Target, a PRC-barrel domain-containing protein from the Terrabacteria group: MTTTTTTHPDATGPVLRLRPPRPVARTRGSLHILDVRDDLSRISRANGEIVGYVDRIDVAGGPAFRARRFVPAERRFVALPSVWSADDAVDMLRF

Starting nanobody, numbered sequentially along the chain: QLQLVESGGGLVQPGGSLRLSCEASGFIFGITLDGWYRQAPGKQRELVAFIFSPSSSYYADSVKGRFTISRDNAKNTVYLQMNSLRPEDTAIYYCAKYIWDSSSGSERANVYWGKGTPVTVSS

Predicted complex (target, then binder):
Amino acid sequence: MTTTTTTHPDATGPVLRLRPPRPVARTRGSLHILDVRDDLSRISRANGEIVGYVDRIDVAGGPAFRARRFVPAERRFVALPSVWSADDAVDMLRF
Amino acid sequence: QLQLVESGGGLVQPGGSLRLSCEASGFIFGITLDGWYRQAPGKQRELVAFIFSPSSSYYADSVKGRFTISRDNAKNTVYLQMNSLRPEDTAIYYCAKYIWDSSSGSERANVYWGKGTPVTVSS
């Protein structure tokens, strides 16, 4: 059986992670990273301003990471290009 | 319909330079991100650089200090200036444009790809 994992909801397997992880705080450069779930981190500046989020996405070839940047002029989040490293996704939010 | 056409690829010696161009035709609404990707034989396509409005740029670590992305809005063209080229930069280079439609409110972009332009760095 040669099935590839997709990002569509219809391809997701059962959700059996019953233990929500404790939030884990860390920093990268001037950004503060709070791991609020296994697949979601909230990214803020030192002053508490939330600049975006990083999602982990399970795809063929391993986990990918996607930053969602808040765009104030449009009052919306935009999902930036996916990358293979969580730190690279966080680096996309330093602007 | 939006079309992207890359040019500027070719054969170059190590240490040389190339300037890739990506000209967009068609009408563009909303927030845009312009990116360059590359794919070497047998490898996954990887993000090289992007430019995001308002004028934010990102570079992969492997190209920082050697590559520069820029945009000429009057010509609707995105450039990748590649200096100090190395054999490991050999790949097919693709431009991509991410467009977030201002009417939809969606976080997901419509993504448009060029056909690719080959770059070979060899003695």

All structures and outcomes here are computational predictions of the binding interface, not measurements.

## Candidate 1: CDR3

Ser102→Leu/Ser106→Gly/Asn110→Glu is predicted to be severely damaging. In the starting binder, Ser106 makes a backbone hydrogen bond to target Arg76, Ser102 grazes target Glu74 and Arg76, and Asn110 has no lasting partner. The candidate cannot be placed reliably on the target. Glycine may loosen the loop beside Arg76, but no replacement is tested alone.

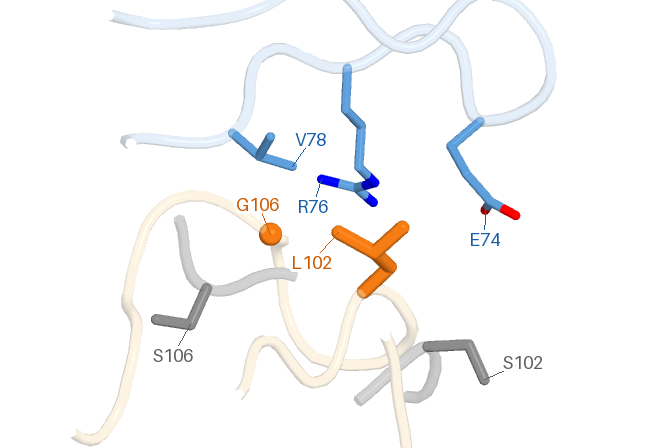
Ser102→Leu/Ser106→Gly near target Glu74, Arg76 and Val78, with old side chains gray, new ones orange and target residues blue. Throughout, dashed lines are the polar contacts of just the one model drawn; the text goes by what most predictions agree on, which may be fewer bonds.

## Candidate 2: CDR2 and CDR3

With Phe50→Met/Trp100→Val/Ser106→Trp, predicted binding is much weaker. The incumbent, still the starting design, rests Phe50 against target Pro81 and Met92, and Trp100 against target Val78. No dependable pose emerges, plausibly because methionine and valine cover this nonpolar surface less well than the rings do.

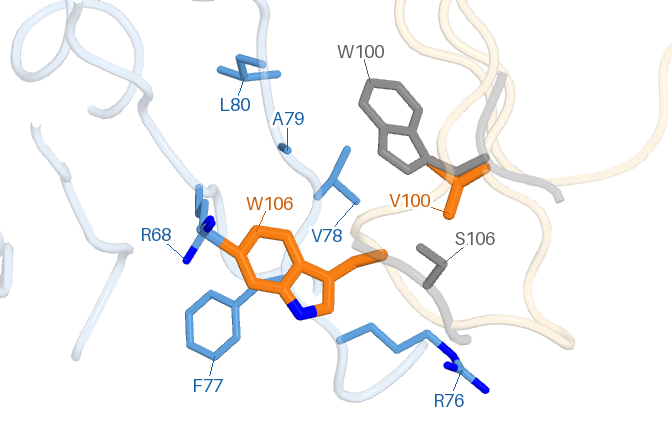
Ser106→Trp/Trp100→Val beside target Arg68 and the stretch from Arg76 to Leu80.

## Candidate 3: CDR1 and CDR3

Leu33→Gly/Ile99→Val/Arg108→Asp makes the modelled interaction much stronger, and this candidate becomes the incumbent. Binder Arg108 holds a positive charge near target Arg66, whereas aspartate lightly touches Arg66 and Ala79, probably relieving repulsion. Gly33 gives up leucine's packing on target Pro81, and position 99 has no steady contact either way. Binder Trp100 gains target Leu80, while binder Gln44 leaves target Trp84. The credit cannot be divided among the replacements.

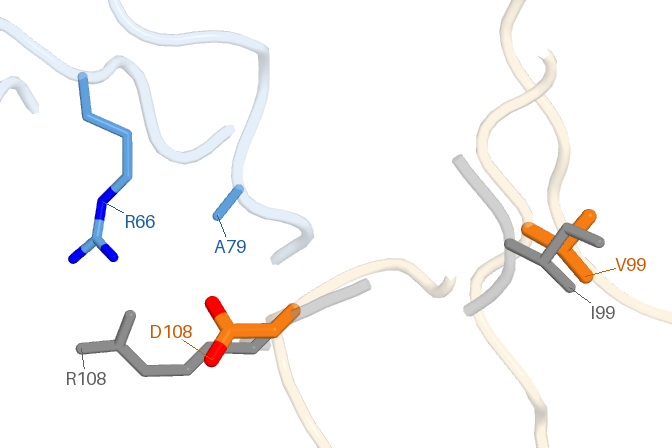
Arg108→Asp/Ile99→Val with target Arg66 and Ala79.

## Candidate 4: positions 50, 58 and 102

Phe50→Trp/Tyr58→His/Ser102→Glu is predicted to destabilize the complex greatly. The incumbent's Phe50 lies on target Leu80 and Pro81, and its Tyr58 on target Val83, Asp88 and Met92. Tryptophan may be too bulky and histidine too polar here, though the candidate's placement is too uncertain to confirm either.

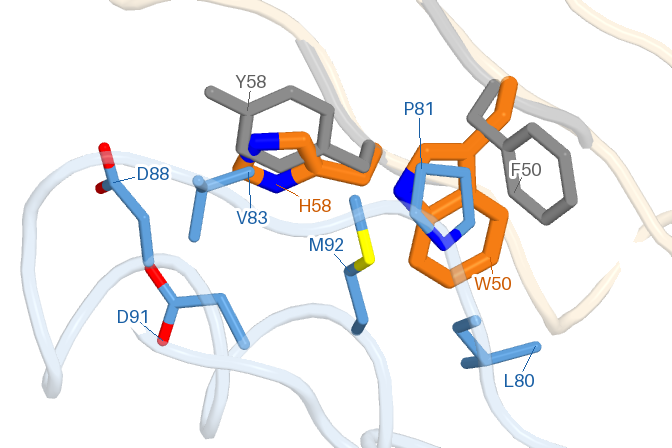
Phe50→Trp/Tyr58→His laid onto the incumbent's pose, near target Leu80, Pro81, Val83, Asp88 and Met92.

## Candidate 5: positions 31, 100 and 107

Predicted binding is far weaker after Ile31→Asp/Trp100→Gln/Glu107→Ile. In the incumbent, Glu107 forms a salt bridge with target Arg68, lies against Phe77 and hydrogen-bonds backbone to backbone with Ala79. Binder Trp100 covers target Val78 and Leu80, and binder Ile31 meets target Val71, Glu74 and Arg76. The new contacts are unresolved, but losing the salt bridge, shrinking the nonpolar cover and putting an acid beside Glu74 could all contribute.

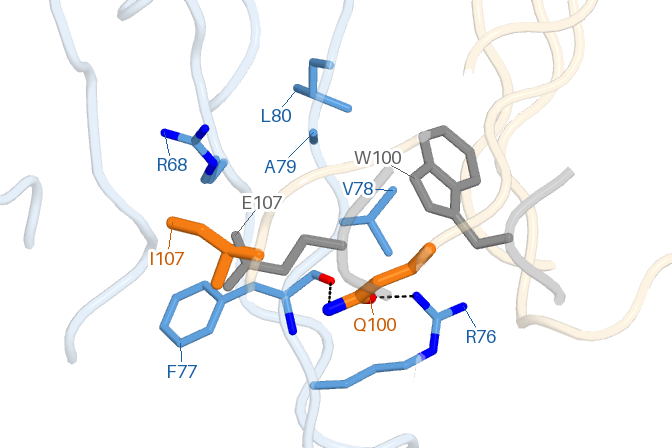
Glu107→Ile/Trp100→Gln with target Arg68, Phe77, Val78, Ala79 and Leu80.

## Candidate 6: position 50

Phe50→Ile alone is predicted to be highly damaging. The binder loses the ring that sits on target Leu80 and Pro81, and no convincing pose remains. Isoleucine is also hydrophobic, so this site appears to need phenylalanine's flat shape and reach.

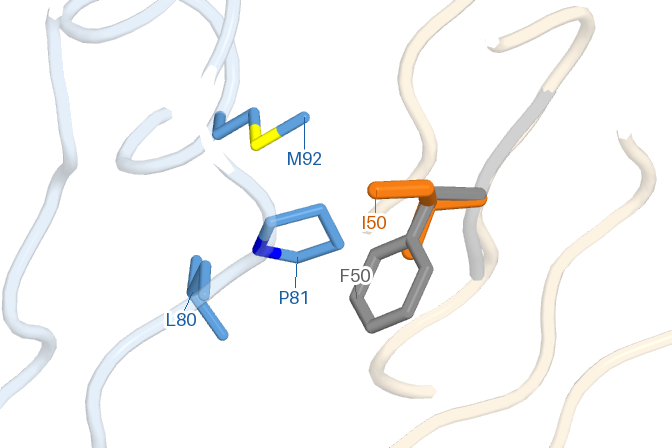
Phe50→Ile laid onto the incumbent's pose, with target Leu80, Pro81 and Met92.

## Candidate 7: positions 53, 98 and 101

Ser53→Asn/Tyr98→Phe/Asp101→Phe is predicted to be advantageous, and all three are carried forward. Where binder Asp101 only skims target Arg76, Phe101 makes a backbone hydrogen bond to it. Binder Trp100 and Ser104 gain such bonds too, while Ser106 loses its own, suggesting that CDR3 settles differently around Arg76. Asn53 keeps serine's light touch on target Arg69 and also brushes Arg94, and Phe98 stays on target Pro81. This comparison isolates none of the replacements.

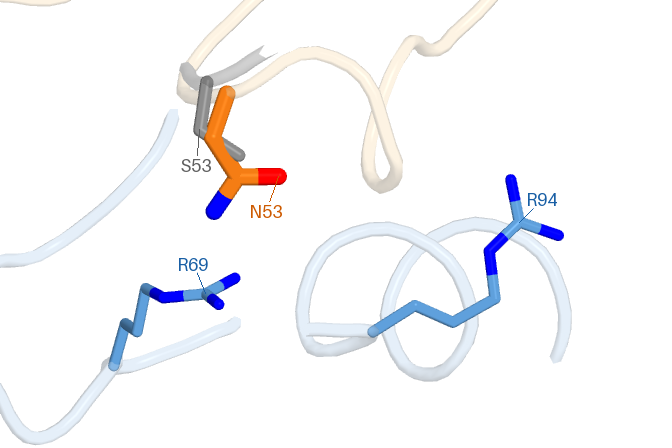
Ser53→Asn near target Arg69 and Arg94, with the old binder laid onto the new pose.

## Candidate 8: positions 52, 101 and 107

The modelled interaction gets much weaker with Phe52→Leu/Phe101→Asp/Glu107→Gly. Binder Phe52 spans target Arg69, Val78 and Leu80, whereas leucine meets Phe95 instead. Asp101 loses the backbone bond to target Arg76. Gly107 keeps the backbone pairing with target Ala79 but has no side chain for Arg68 or Phe77. New packing by binder framework residues Gln44 and Leu47 apparently cannot compensate.

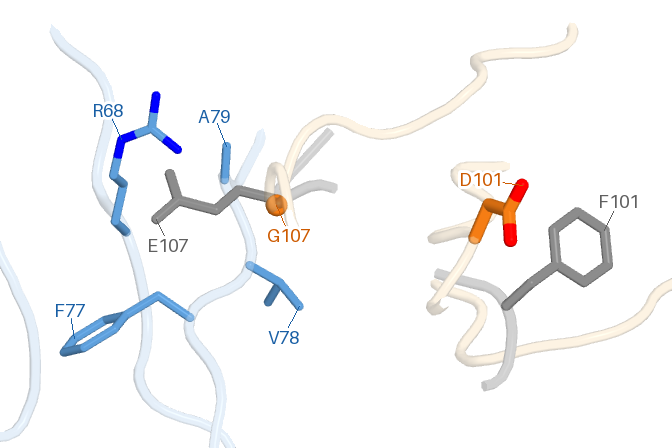
Glu107→Gly/Phe101→Asp with target Arg68, Phe77, Val78 and Ala79.

## Candidate 9: positions 55, 56 and 108

Ser55→Glu/Ser56→Glu/Asp108→Asn is predicted to destabilize the complex substantially. Binder position 56 trades target Met92 for a salt bridge with Arg69 and packing on Phe95, but Glu55 forfeits serine's hydrogen bonds to target Arg94 and Phe95. Asn108 remains near target Arg66, now without a complementary charge. The salt bridge from binder Lys64 to target Asp88 also disappears, and the losses seem to outweigh the new charge pair.

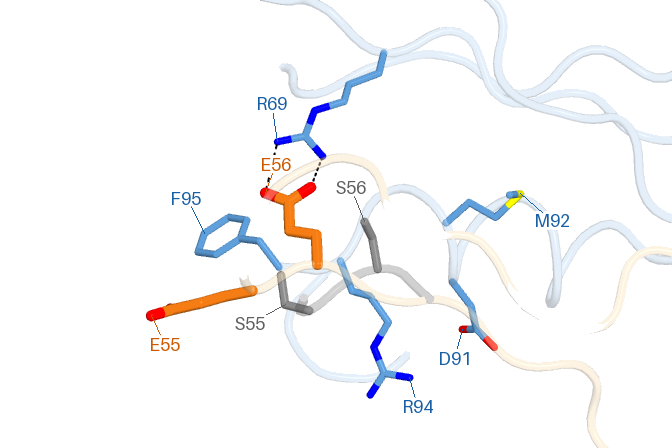
Ser56→Glu/Ser55→Glu near target Arg69, Met92, Arg94 and Phe95.

## Candidate 10: positions 50, 105 and 106

For Phe50→Met/Gly105→Asn/Ser106→Thr, predicted binding is far weaker. The incumbent's Phe50 contacts target Leu80, Pro81 and Met92, while its Gly105 and Ser106 make little or no contact. The candidate has no reliable pose. Losing the ring is the likeliest cause, given Phe50→Ile, although the loop replacements may add to it.

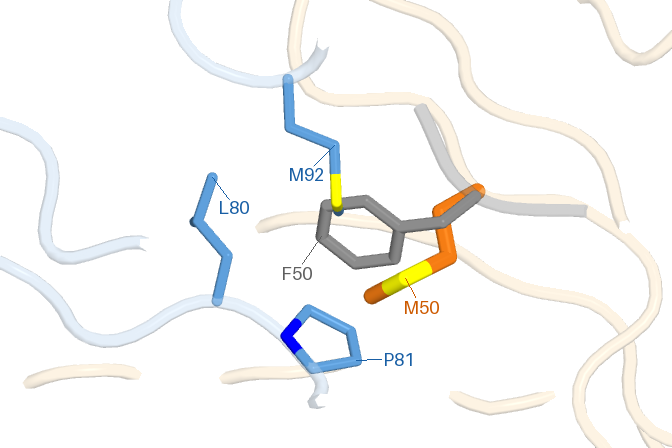
Phe50→Met laid onto the incumbent's pose, with target Leu80, Pro81 and Met92.

## Candidate 11: positions 56, 101 and 107

Ser56→Asp/Phe101→Asp/Glu107→Gly is predicted to be very damaging. In the incumbent these positions engage target Met92, Arg76 and Arg68, respectively; their new contacts cannot be assigned. The last two replacements also occur in candidate 8, which casts suspicion on that pair without separating them.

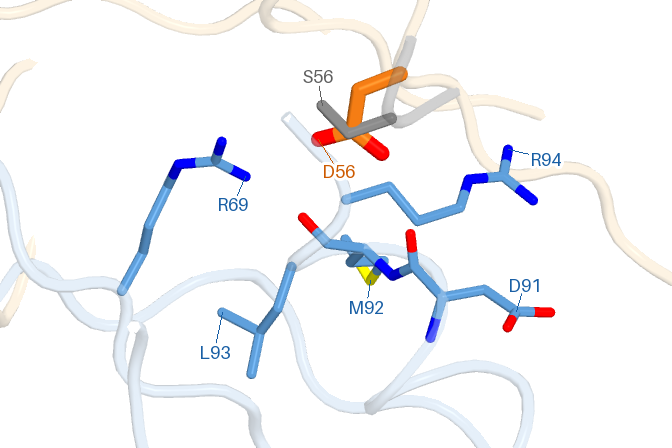
Ser56→Asp laid onto the incumbent's pose, near target Arg69, Asp91 and Met92.

## Candidate 12: positions 55, 98 and 108

Ser55→Phe/Phe98→Leu/Asp108→Ala leaves the modelled interaction much weaker. With no trustworthy pose, the reasons are tentative. Binder position 55 loses the hydroxyl suited to bonding with the backbone of target Phe95, position 98 loses its ring against target Pro81, and position 108 loses its charge near target Arg66.

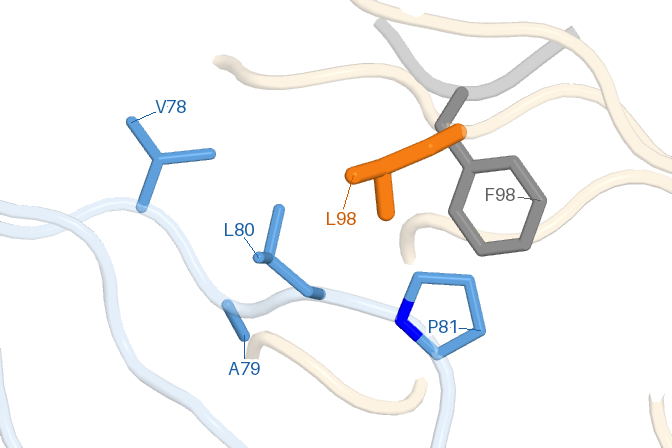
Phe98→Leu beside target Val78, Ala79, Leu80 and Pro81.

## Candidate 13: positions 102, 106 and 108

With Ser102→Thr/Ser106→Arg/Asp108→Leu, predicted binding is sharply weaker. The original binder residues only brush target Glu74, Arg76, Arg66 and Ala79, and their replacements hold no steady contact. The pose shifts, separating binder Ile31 from target Glu74 and breaking the Lys64 salt bridge to target Asp88. A more positive CDR3 may suit this arginine-rich surface poorly.

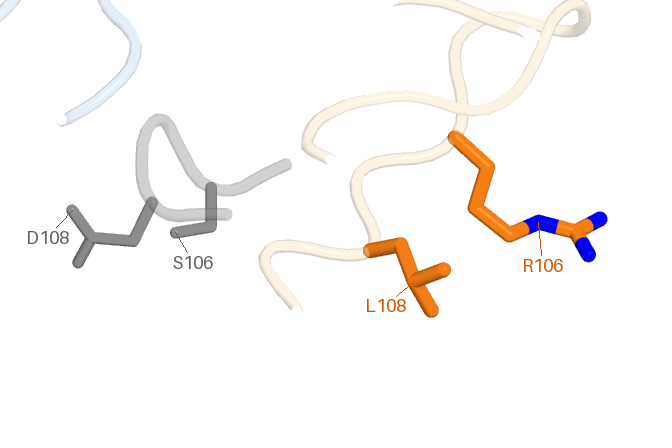
Asp108→Leu/Ser106→Arg, with the old binder laid onto the new pose and no target residue close enough to draw.

## Candidate 14: position 98

Phe98→Tyr is predicted to be tolerated, with essentially no change, so the incumbent keeps Phe98. Either binder ring rests on target Pro81, and the hydroxyl seems unimportant. Candidate 7's gain therefore probably comes from Asn53, Phe101 or both.

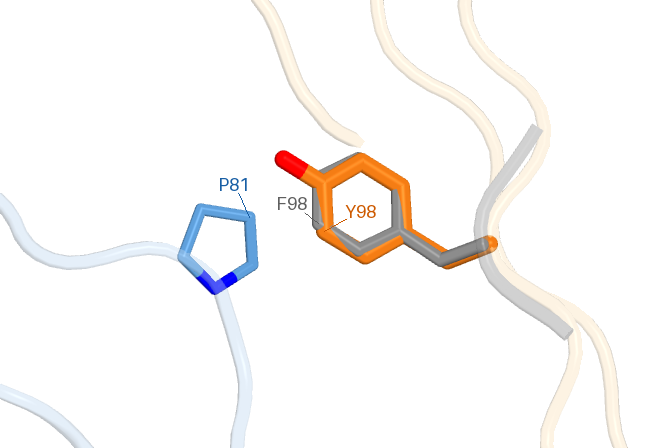
Phe98→Tyr beside target Pro81.

## Candidate 15: positions 56, 57 and 104

Ser56→Asp/Ser57→Ile/Ser104→Gly is predicted to destabilize the complex severely. Binder Asp56 leaves target Met92 for Phe95 and a salt bridge with Arg69, Ile57 loses a faint contact with target Arg94, and Gly104 drops the backbone bond to target Arg76. As in candidate 9, binder Phe50 loses target Leu80 and position 55 loses its bond to target Phe95. An acid at 56 may pull CDR2 out of position.

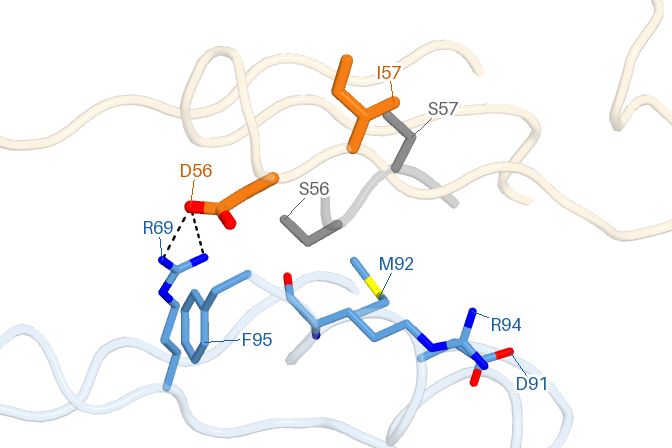
Ser56→Asp/Ser57→Ile near target Arg69, Met92, Arg94 and Phe95.

## Candidate 16: positions 31, 98 and 102

After Ile31→Val/Phe98→Ile/Ser102→Arg, the modelled interaction gets far weaker. The incumbent sets Ile31 against target Val71 and Glu74, and Phe98 against target Pro81. The candidate's pose is uncertain, but reduced packing at these sites, or a positive charge near target Arg76, could be responsible.

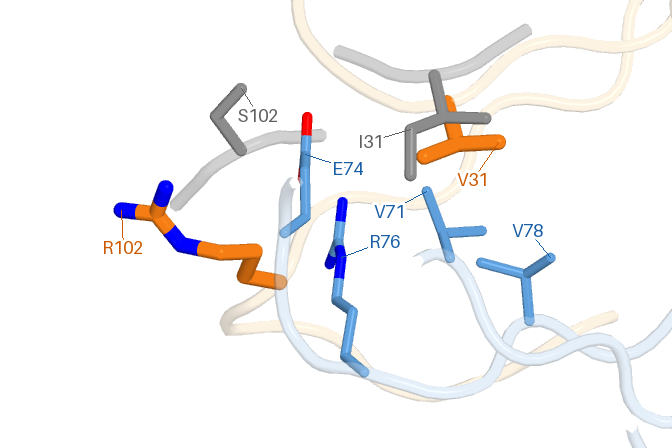
Ile31→Val/Ser102→Arg laid onto the incumbent's pose, with target Val71, Glu74 and Arg76.

## Candidate 17: position 57

Ser57→Ile alone is predicted to stabilize the complex, and it joins the incumbent. Binder Ser57 only grazes target Arg94 and isoleucine has no steady partner, so these contacts do not explain the gain. The result suggests that candidate 15 suffers from its other replacements or from the combination.

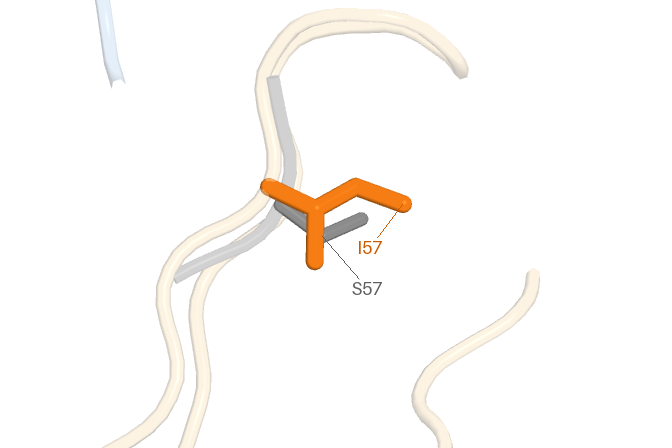
Ser57→Ile, with no target residue close enough to draw.

## The resulting design

Candidate 17 is the best overall, with predicted binding far stronger than the starting design's. It carries Leu33→Gly/Ser53→Asn/Ser57→Ile/Tyr98→Phe/Ile99→Val/Asp101→Phe/Arg108→Asp, and its interface is predicted with confidence.

Final sequence: QLQLVESGGGLVQPGGSLRLSCEASGFIFGITGDGWYRQAPGKQRELVAFIFNPSSIYYADSVKGRFTISRDNAKNTVYLQMNSLRPEDTAIYYCAKFVWFSSSGSEDANVYWGKGTPVTVSS

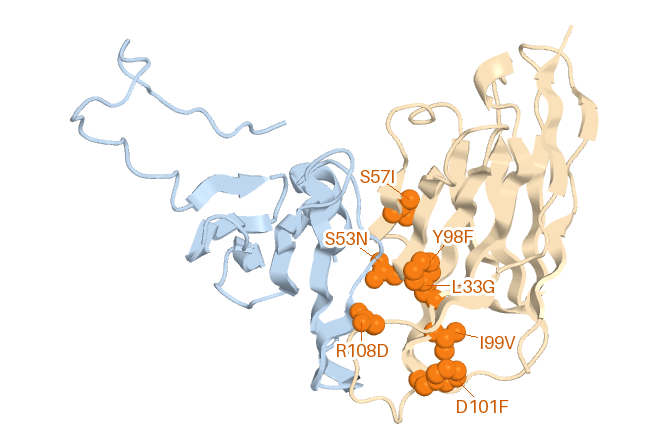
The whole final complex, with the target pale blue, the binder pale orange and side chains that differ from the start as orange spheres.

## What the predictions favor

The predictions favor aromatic binder residues over the target's nonpolar patch of Val78, Leu80, Pro81, Val83 and Met92: Phe50, Phe52, Tyr58, Trp100, and either phenylalanine or tyrosine at 98. The evidence is most direct for Phe50. Binder Ile31 adds packing on target Val71 and Glu74.

Around this patch, they favor binder Glu107 paired with target Arg68, aspartate at 108 near target Arg66, and binder Lys64 opposite target Asp88. CDR3 should hold target Arg76 through backbone hydrogen bonds from Trp100, Phe101 and Ser104. In CDR2, small polar serines at 55 and 56 suit the target's C-terminal end, and isoleucine is preferred to serine at 57.

The changes to avoid, inferred mostly from combined replacements, are removing the aromatic rings, stripping the acids from 107 and 108, adding positive charge to CDR3, and placing acidic or bulky residues at 55 and 56, even where a new salt bridge forms.